# Tuning a minibinder against a fungal HD domain protein

The target is an HD domain-containing protein from leotiomyceta, or possibly one domain of it. Its binding site is mostly helical, a broad hydrophobic surface interspersed with charged and polar side chains.

Target sequence: MAGRLSPGRAITLQHFPEWTYDPETLLLAALLHDIGTTDENQSSTRLSFEFKGGFISLDVLASLGADLPQREAVCETIIRHQDLGDTGSITTLTAVIHFATVLDNAGLYPELVHPETIKDVTKRYPRNGWTGCFAGVIRRECEGKPWANTTRIEGFAEMVEGNRAMQPFD

Starting binder, 70 residues: MDFDFDFSPDSPERRRIQSSIFSVLAFALSLGGLPSSERLIRRAREILKAIGFDVDPEEVEELLEDALRR

Modelled complex:
Amino acid sequence: MAGRLSPGRAITLQHFPEWTYDPETLLLAALLHDIGTTDENQSSTRLSFEFKGGFISLDVLASLGADLPQREAVCETIIRHQDLGDTGSITTLTAVIHFATVLDNAGLYPELVHPETIKDVTKRYPRNGWTGCFAGVIRRECEGKPWANTTRIEGFAEMVEGNRAMQPFD
Amino acid sequence: MDFDFDFSPDSPERRRIQSSIFSVLAFALSLGGLPSSERLIRRAREILKAIGFDVDPEEVEELLEDALRR
Repeated sequence: MAGRLSPGRAITLQHFPEWTYDPETLLLAALLHDIGTTDENQSSTRLSFEFKGGFISLDVLASLGADLPQREAVCETIIRHQDLGDTGSITTLTAVIHFATVLDNAGLYPELVHPETIKDVTKRYPRNGWTGCFAGVIRRECEGKPWANTTRIEGFAEMVEGNRAMQPFD
Repeated sequence: MDFDFDFSPDSPERRRIQSSIFSVLAFALSLGGLPSSERLIRRAREILKAIGFDVDPEEVEELLEDALRR
């Protein structure tokens, strides 16, 4: 069961070298993780946006020849990538994507990434107010879909708006 | 199923989602480490195109190479 870790207690692979994952699958999950947040994908479904994104990823990856285990690993990761709970366990793959996304969206665990990485990526790909944009995605989800998984994260939109680590680069 | 996620080239939504994708990729590669390979770069281009990001392949290649050097 390599790669099953609690997200609230997980630290980077640089601190826990026992974590392993398939590099291609990590790449796929990172590239696909936000496809459920587009206006079209979010508004066209009763599904929570992370569930919709996960299910879209199954179809996209199947069309591009990914085998079932890989597609399911990506789907599971996308569905859970913003799970802020500290109970249960997740795969190492999901943990890496989780930490990357909560840093980007909410400024959590900025010490796990070199400041130069933040500076370099935001210089190449300007954020254009991403934290405010994503807070809006969360609010629209909760208002339009009061059953959505997003609603179980208390104060999520405010947490995103309070992103101290990434807001200087918005 | 239609997988065309084509964004307007001038759409603020496209730019913000692109920024999120590449920020998360850079952070994930920094956290996890990743052996560089031509196959992974080619795979990234395929995925980005499939989800409507007609990104210059050289930009994808440079991002992955920069992340792998860290």

The binder's second helix runs through the site, setting Phe27 and Leu31 among largely nonpolar target residues. Its third helix covers target Leu27, Leu31 and Leu64, and its fourth forms salt bridges with target Arg124.

The structures and the effect of each substitution are inferred from computation rather than measured. Each round alters the best binder so far, called the reference.

## Round 1: Ile17 to Val

In the presence of Val17, predicted binding appears unaffected. Ile17, on the second helix, rests against target Thr38, while the shorter valine finds no steady partner. That contact seems dispensable, and the starting design remains the reference.

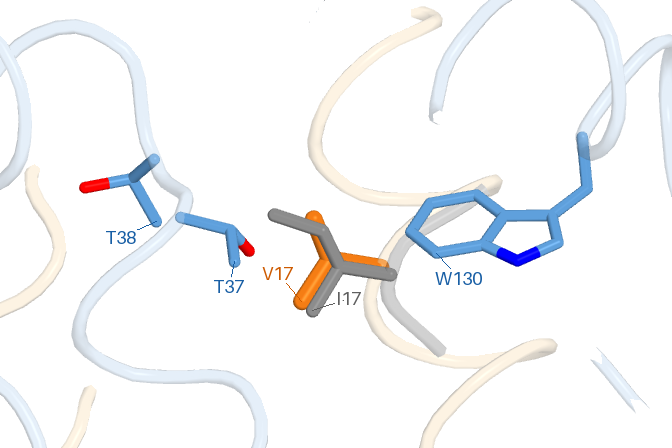
Ile17 to Val near target Thr38 and Trp130, with the old side chain gray, the new one orange and target residues blue. In every panel, a dashed line is a polar contact in that particular model; some don't hold up in repeat predictions, and the text doesn't count them.

## Round 2: Ser30 to His

From what the model says, His30 likely has no effect on binding. The serine, late in the second helix, only grazes target Val113 and Thr117. The larger histidine settles against Thr117 without evident benefit, so serine stays.

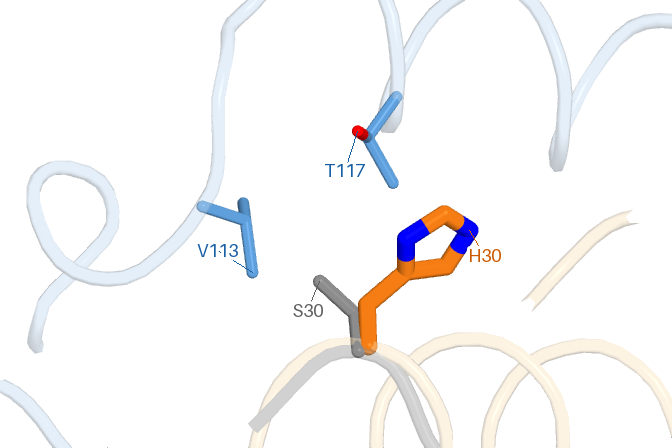
Ser30 to His beside target Val113 and Thr117.

## Round 3: Ile17 to Met

With Met17 in place, the binder is predicted to match the reference. The flexible methionine trades target Thr38 for Asp34. Position 17 apparently tolerates several aliphatic shapes, and isoleucine is retained.

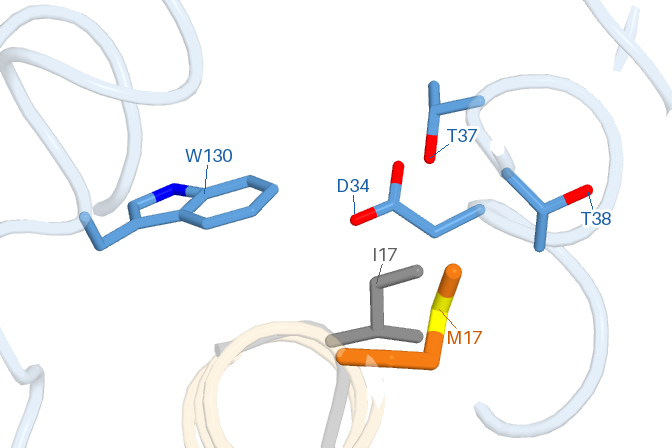
Ile17 to Met with target Asp34, Thr38 and Trp130.

## Round 4: Ala50 to Gly

In the presence of Gly50, modelled binding appears diminished. Ala50, on the third helix, brushes target Val60 and Leu64. Glycine holds neither, and binder Arg43 also stops packing against Leu64. The cost may come from thinner hydrophobic cover or from glycine's tendency to loosen a helix. Alanine stays.

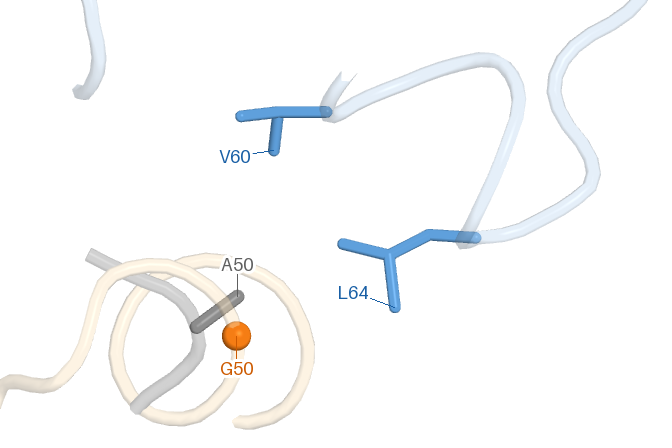
Ala50 to Gly opposite target Val60 and Leu64.

## Round 5: Arg70 to His

The model suggests that His70 leaves binding unchanged. The binder's terminal arginine lies against target Thr117 and forms a salt bridge with Asp120, whereas histidine offers only a hydrogen bond to Asp120. A salt bridge at a chain end may be worth little. The reference stands.

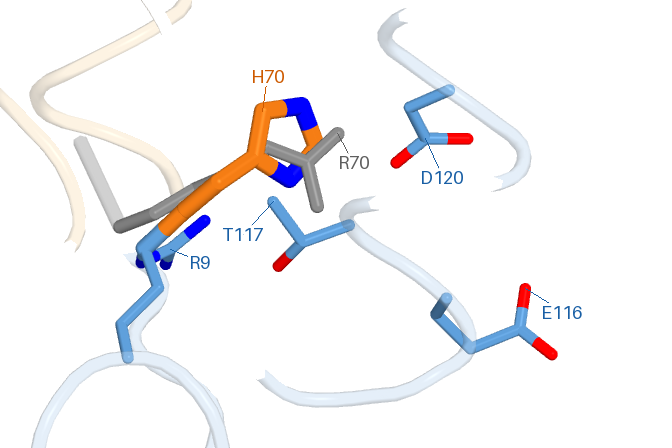
Arg70 to His near target Glu116, Thr117 and Asp120.

## Round 6: Arg70 to Ile

With Ile70 in place, the binder is expected to equal the reference. The salt bridge disappears, but isoleucine lies against target Thr117, Asp120 and Val121, with a backbone hydrogen bond to Thr117. Arginine is retained, though its charge again looks optional.

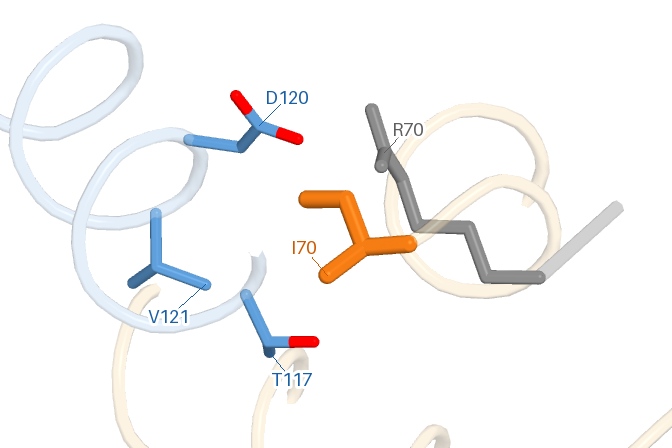
Arg70 to Ile near target Thr117, Asp120 and Val121, with the old binder overlaid on the new pose.

## Round 7: Arg15 to Asp

In the presence of Asp15, computed binding appears unaltered. Arg15, early in the second helix, skims target Pro126 and Asn128, and aspartate skims just Asn128. The position is probably too peripheral for charge reversal to matter, and the substitution is not kept.

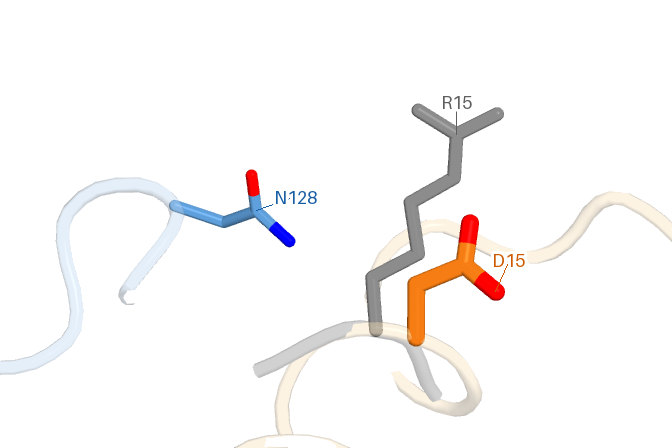
Arg15 to Asp beside target Asn128.

## Round 8: Phe3 to Arg

According to the model, Arg3 likely makes no difference to binding. Phe3, in the first helix, leans on target Asp59 and Val60, while arginine only just reaches Glu40. The ring's packing seems to contribute little, and the reference is unchanged.

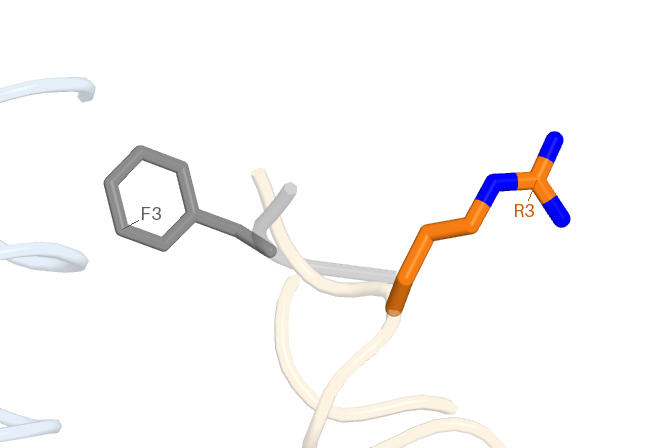
Phe3 to Arg, with the old binder overlaid on the new pose and no target residue near enough to draw.

## Round 9: Glu62 to Val

With Val62 in place, predicted binding is level with the reference. Glu62, on the fourth helix, forms a salt bridge with target Arg124, which valine hardly contacts. Binder Asp66 pairs with the same arginine and may cover the loss. Glutamate stays.

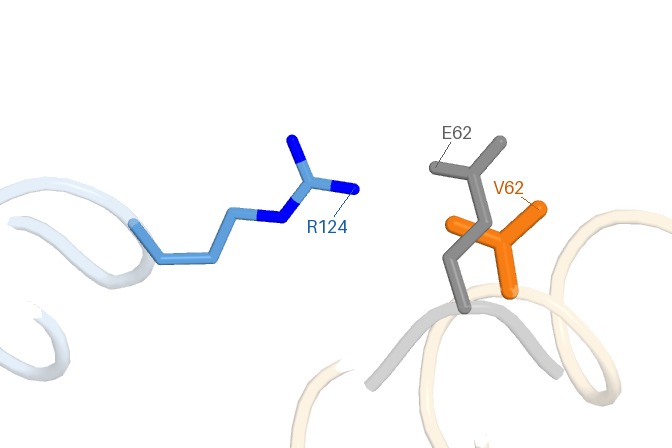
Glu62 to Val beside target Arg124.

## Round 10: Ile47 to Tyr

In the presence of Tyr47, predicted binding appears weaker. Ile47, on the third helix, nests among target Leu28, Leu31, Leu32 and Leu64. Tyrosine reaches target Leu61 and hydrogen-bonds to Glu24, but gives up Leu31 and Leu32, while binder Arg43 loses its hold on target Leu64. The long, polar-tipped side chain probably fits this leucine cluster less well than the compact isoleucine, which stays.

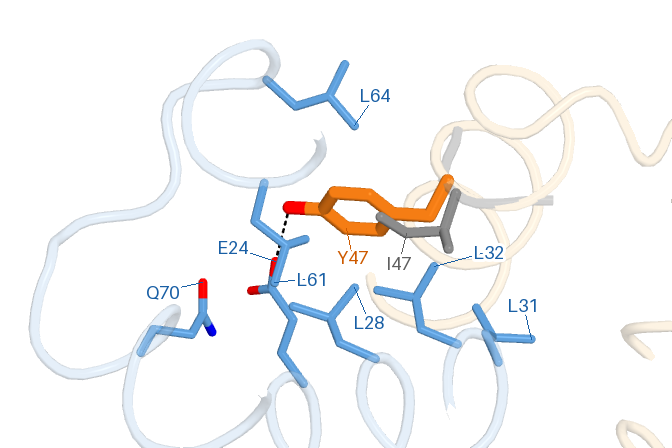
Ile47 to Tyr among target Glu24, Leu28, Leu31, Leu32, Leu61 and Leu64.

## Round 11: Phe5 to Trp

From what the model says, Trp5 likely leaves binding as it was. Phe5, in the first helix, contacts target Asn41, and the larger indole adds Ile35 and Ile56. The contacts do not explain why this brings no gain. The starting design is still the reference.

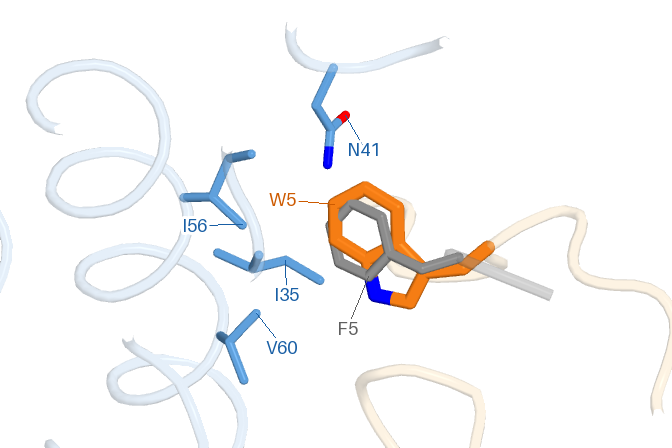
Phe5 to Trp with target Ile35, Asn41 and Ile56.

## Round 12: Leu29 to Phe

With Phe29 in place, the binder is predicted to outbind the reference. Leu29, on the second helix, scarcely reaches target Leu26, whereas phenylalanine lies against both Leu26 and Leu27. The broad ring plausibly buries hydrophobic surface that leucine leaves open. Farther away, binder Leu63 picks up target Val121. Phe29 is carried forward.

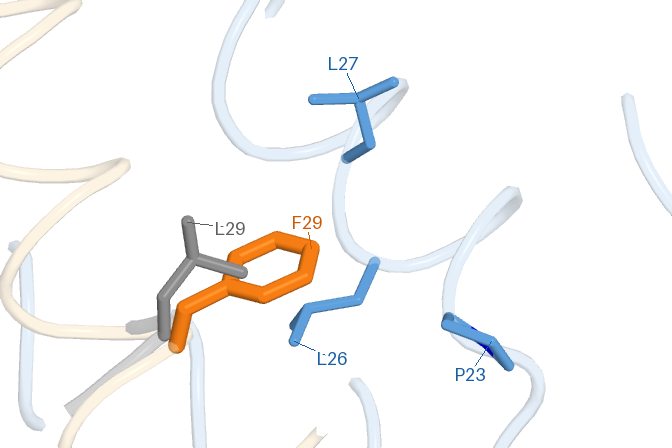
Leu29 to Phe beside target Pro23, Leu26 and Leu27.

## Round 13: Leu31 to Ile

In the presence of binder Ile31, modelled binding appears enhanced over the Phe29 reference. The leucine, near the end of the second helix, sits among target Phe99, Ala100, Leu112 and Val113. Isoleucine keeps them all and adds Val96. Since the side chains are isomers, the gain probably reflects shape, with branching closer to the backbone suiting this pocket. Ile31 joins the reference.

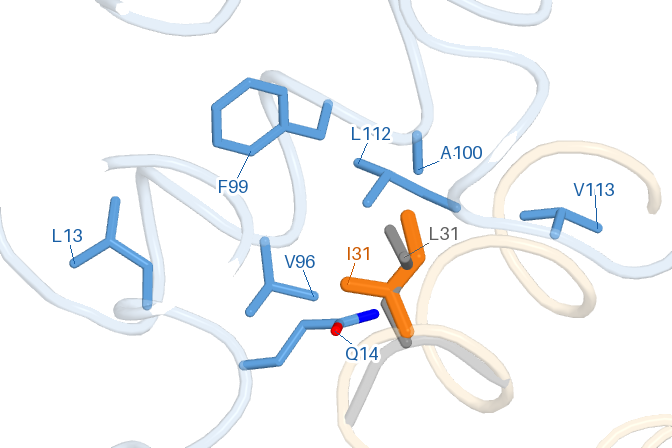
Binder Leu31 to Ile among target Val96, Phe99, Ala100, Leu112 and Val113.

## Round 14: Ala44 to Phe

The model indicates that Phe44 probably has no effect on binding. Ala44, on the third helix, already touches target Leu27, and the much larger ring finds no further partner. Bulk seems tolerated here but unrewarded, so alanine stays.

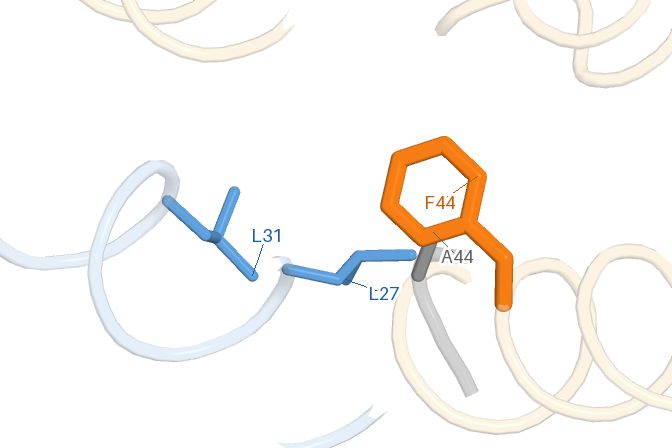
Ala44 to Phe beside target Leu27 and Leu31.

## Round 15: Gln18 to Phe

With Phe18 in place, the binder is predicted to underperform the reference. Gln18, on the second helix, lies against target Tyr125, but phenylalanine makes no lasting target contact. Binder Val24 also loses target Ala30 and Ala100. The rigid ring may unsettle the helix's seating, despite new hydrogen bonds elsewhere to target Tyr125 and Pro126. It is not kept.

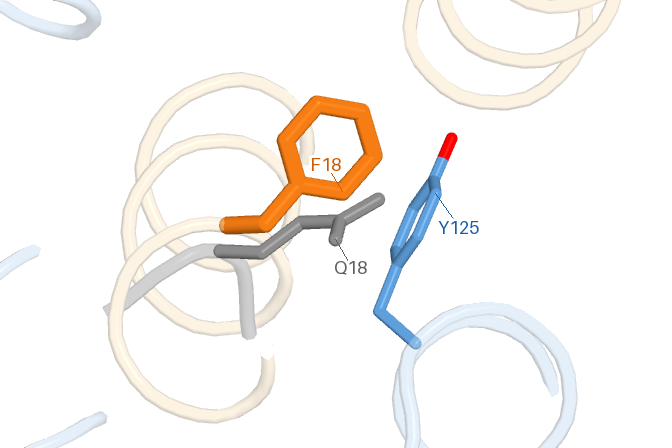
Gln18 to Phe near target Tyr125.

## Round 16: Gln18 to Met

In the presence of Met18, computed binding appears unaffected. Methionine preserves glutamine's contact with target Tyr125. Taken with the phenylalanine result, this suggests that a slender, flexible side chain matters more here than polarity. Glutamine is retained.

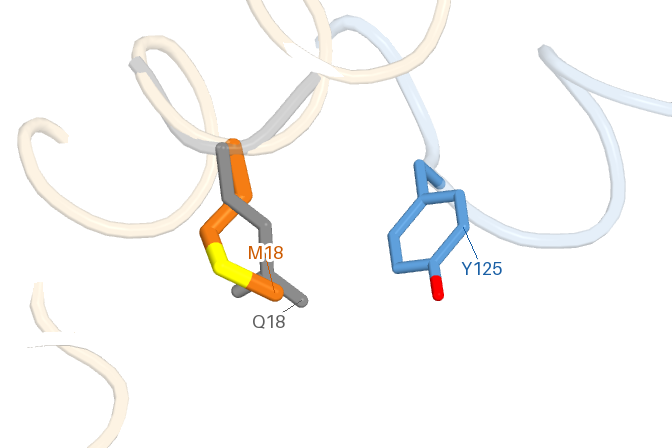
Gln18 to Met near target Tyr125.

## Round 17: Phe27 to Trp

From what the model says, Trp27 likely enhances binding. Phe27, on the second helix, occupies a pocket lined by target Ala100, Leu103, Asp104, Val113, Thr117, Ile118, Val121 and Met166. Tryptophan keeps that lining, extends to Thr122 and hydrogen-bonds to Asp104. An indole plausibly suits this mostly nonpolar pocket because it fills more space while offering an NH to the acid. Nearby, binder Ser30 gains target Val113, although binder Phe7 and Ile17 lose target Thr38. Trp27 is kept.

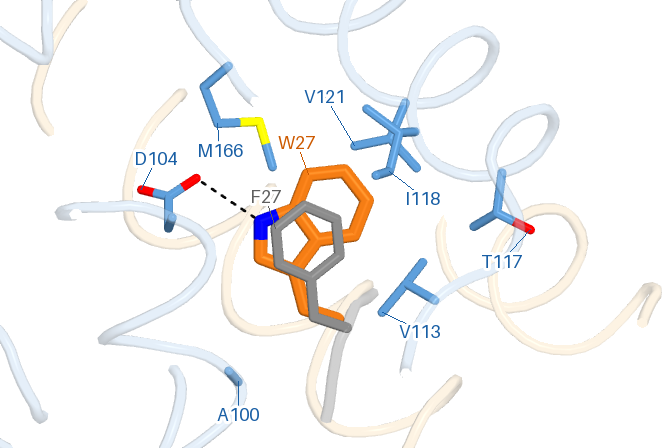
Phe27 to Trp among target Ala100, Asp104, Val113, Ile118, Val121 and Met166.

## The resulting design

The best design combines Leu29 to Phe, Leu31 to Ile and Phe27 to Trp. It is predicted to bind far better than the start, and its interface is modelled with confidence.

Final binder: MDFDFDFSPDSPERRRIQSSIFSVLAWAFSIGGLPSSERLIRRAREILKAIGFDVDPEEVEELLEDALRR

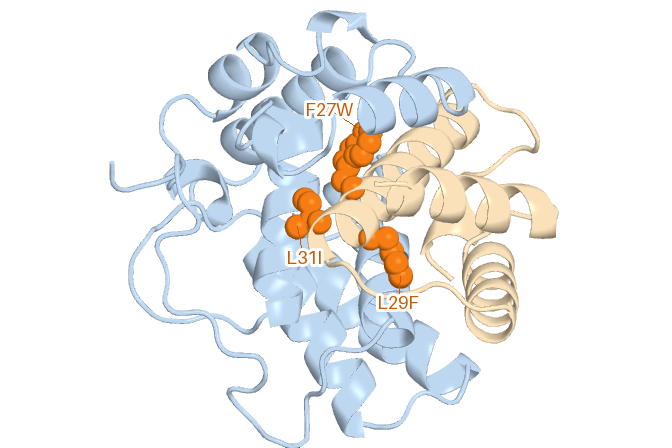
The final complex, with the target pale blue, the binder pale orange and the substituted Trp27, Phe29 and Ile31 side chains as orange spheres.

## What this target wants

The predictions favor a close hydrophobic fit along the end of the binder's second helix. Position 27 does best with a large aromatic that can donate a hydrogen bond to target Asp104. Position 29 benefits from a ring over target Leu26 and Leu27, and position 31 from a beta-branched aliphatic that reaches target Val96.

Around that core, they favor keeping a compact hydrophobe at binder position 47, alanine at 50 and a flexible side chain at 18 against target Tyr125. The substitutions to avoid are tyrosine at 47, glycine at 50 and phenylalanine at 18. Single changes near the binder's ends or to its peripheral charges make little predicted difference, so an added contact is not in itself a reason to expect tighter binding.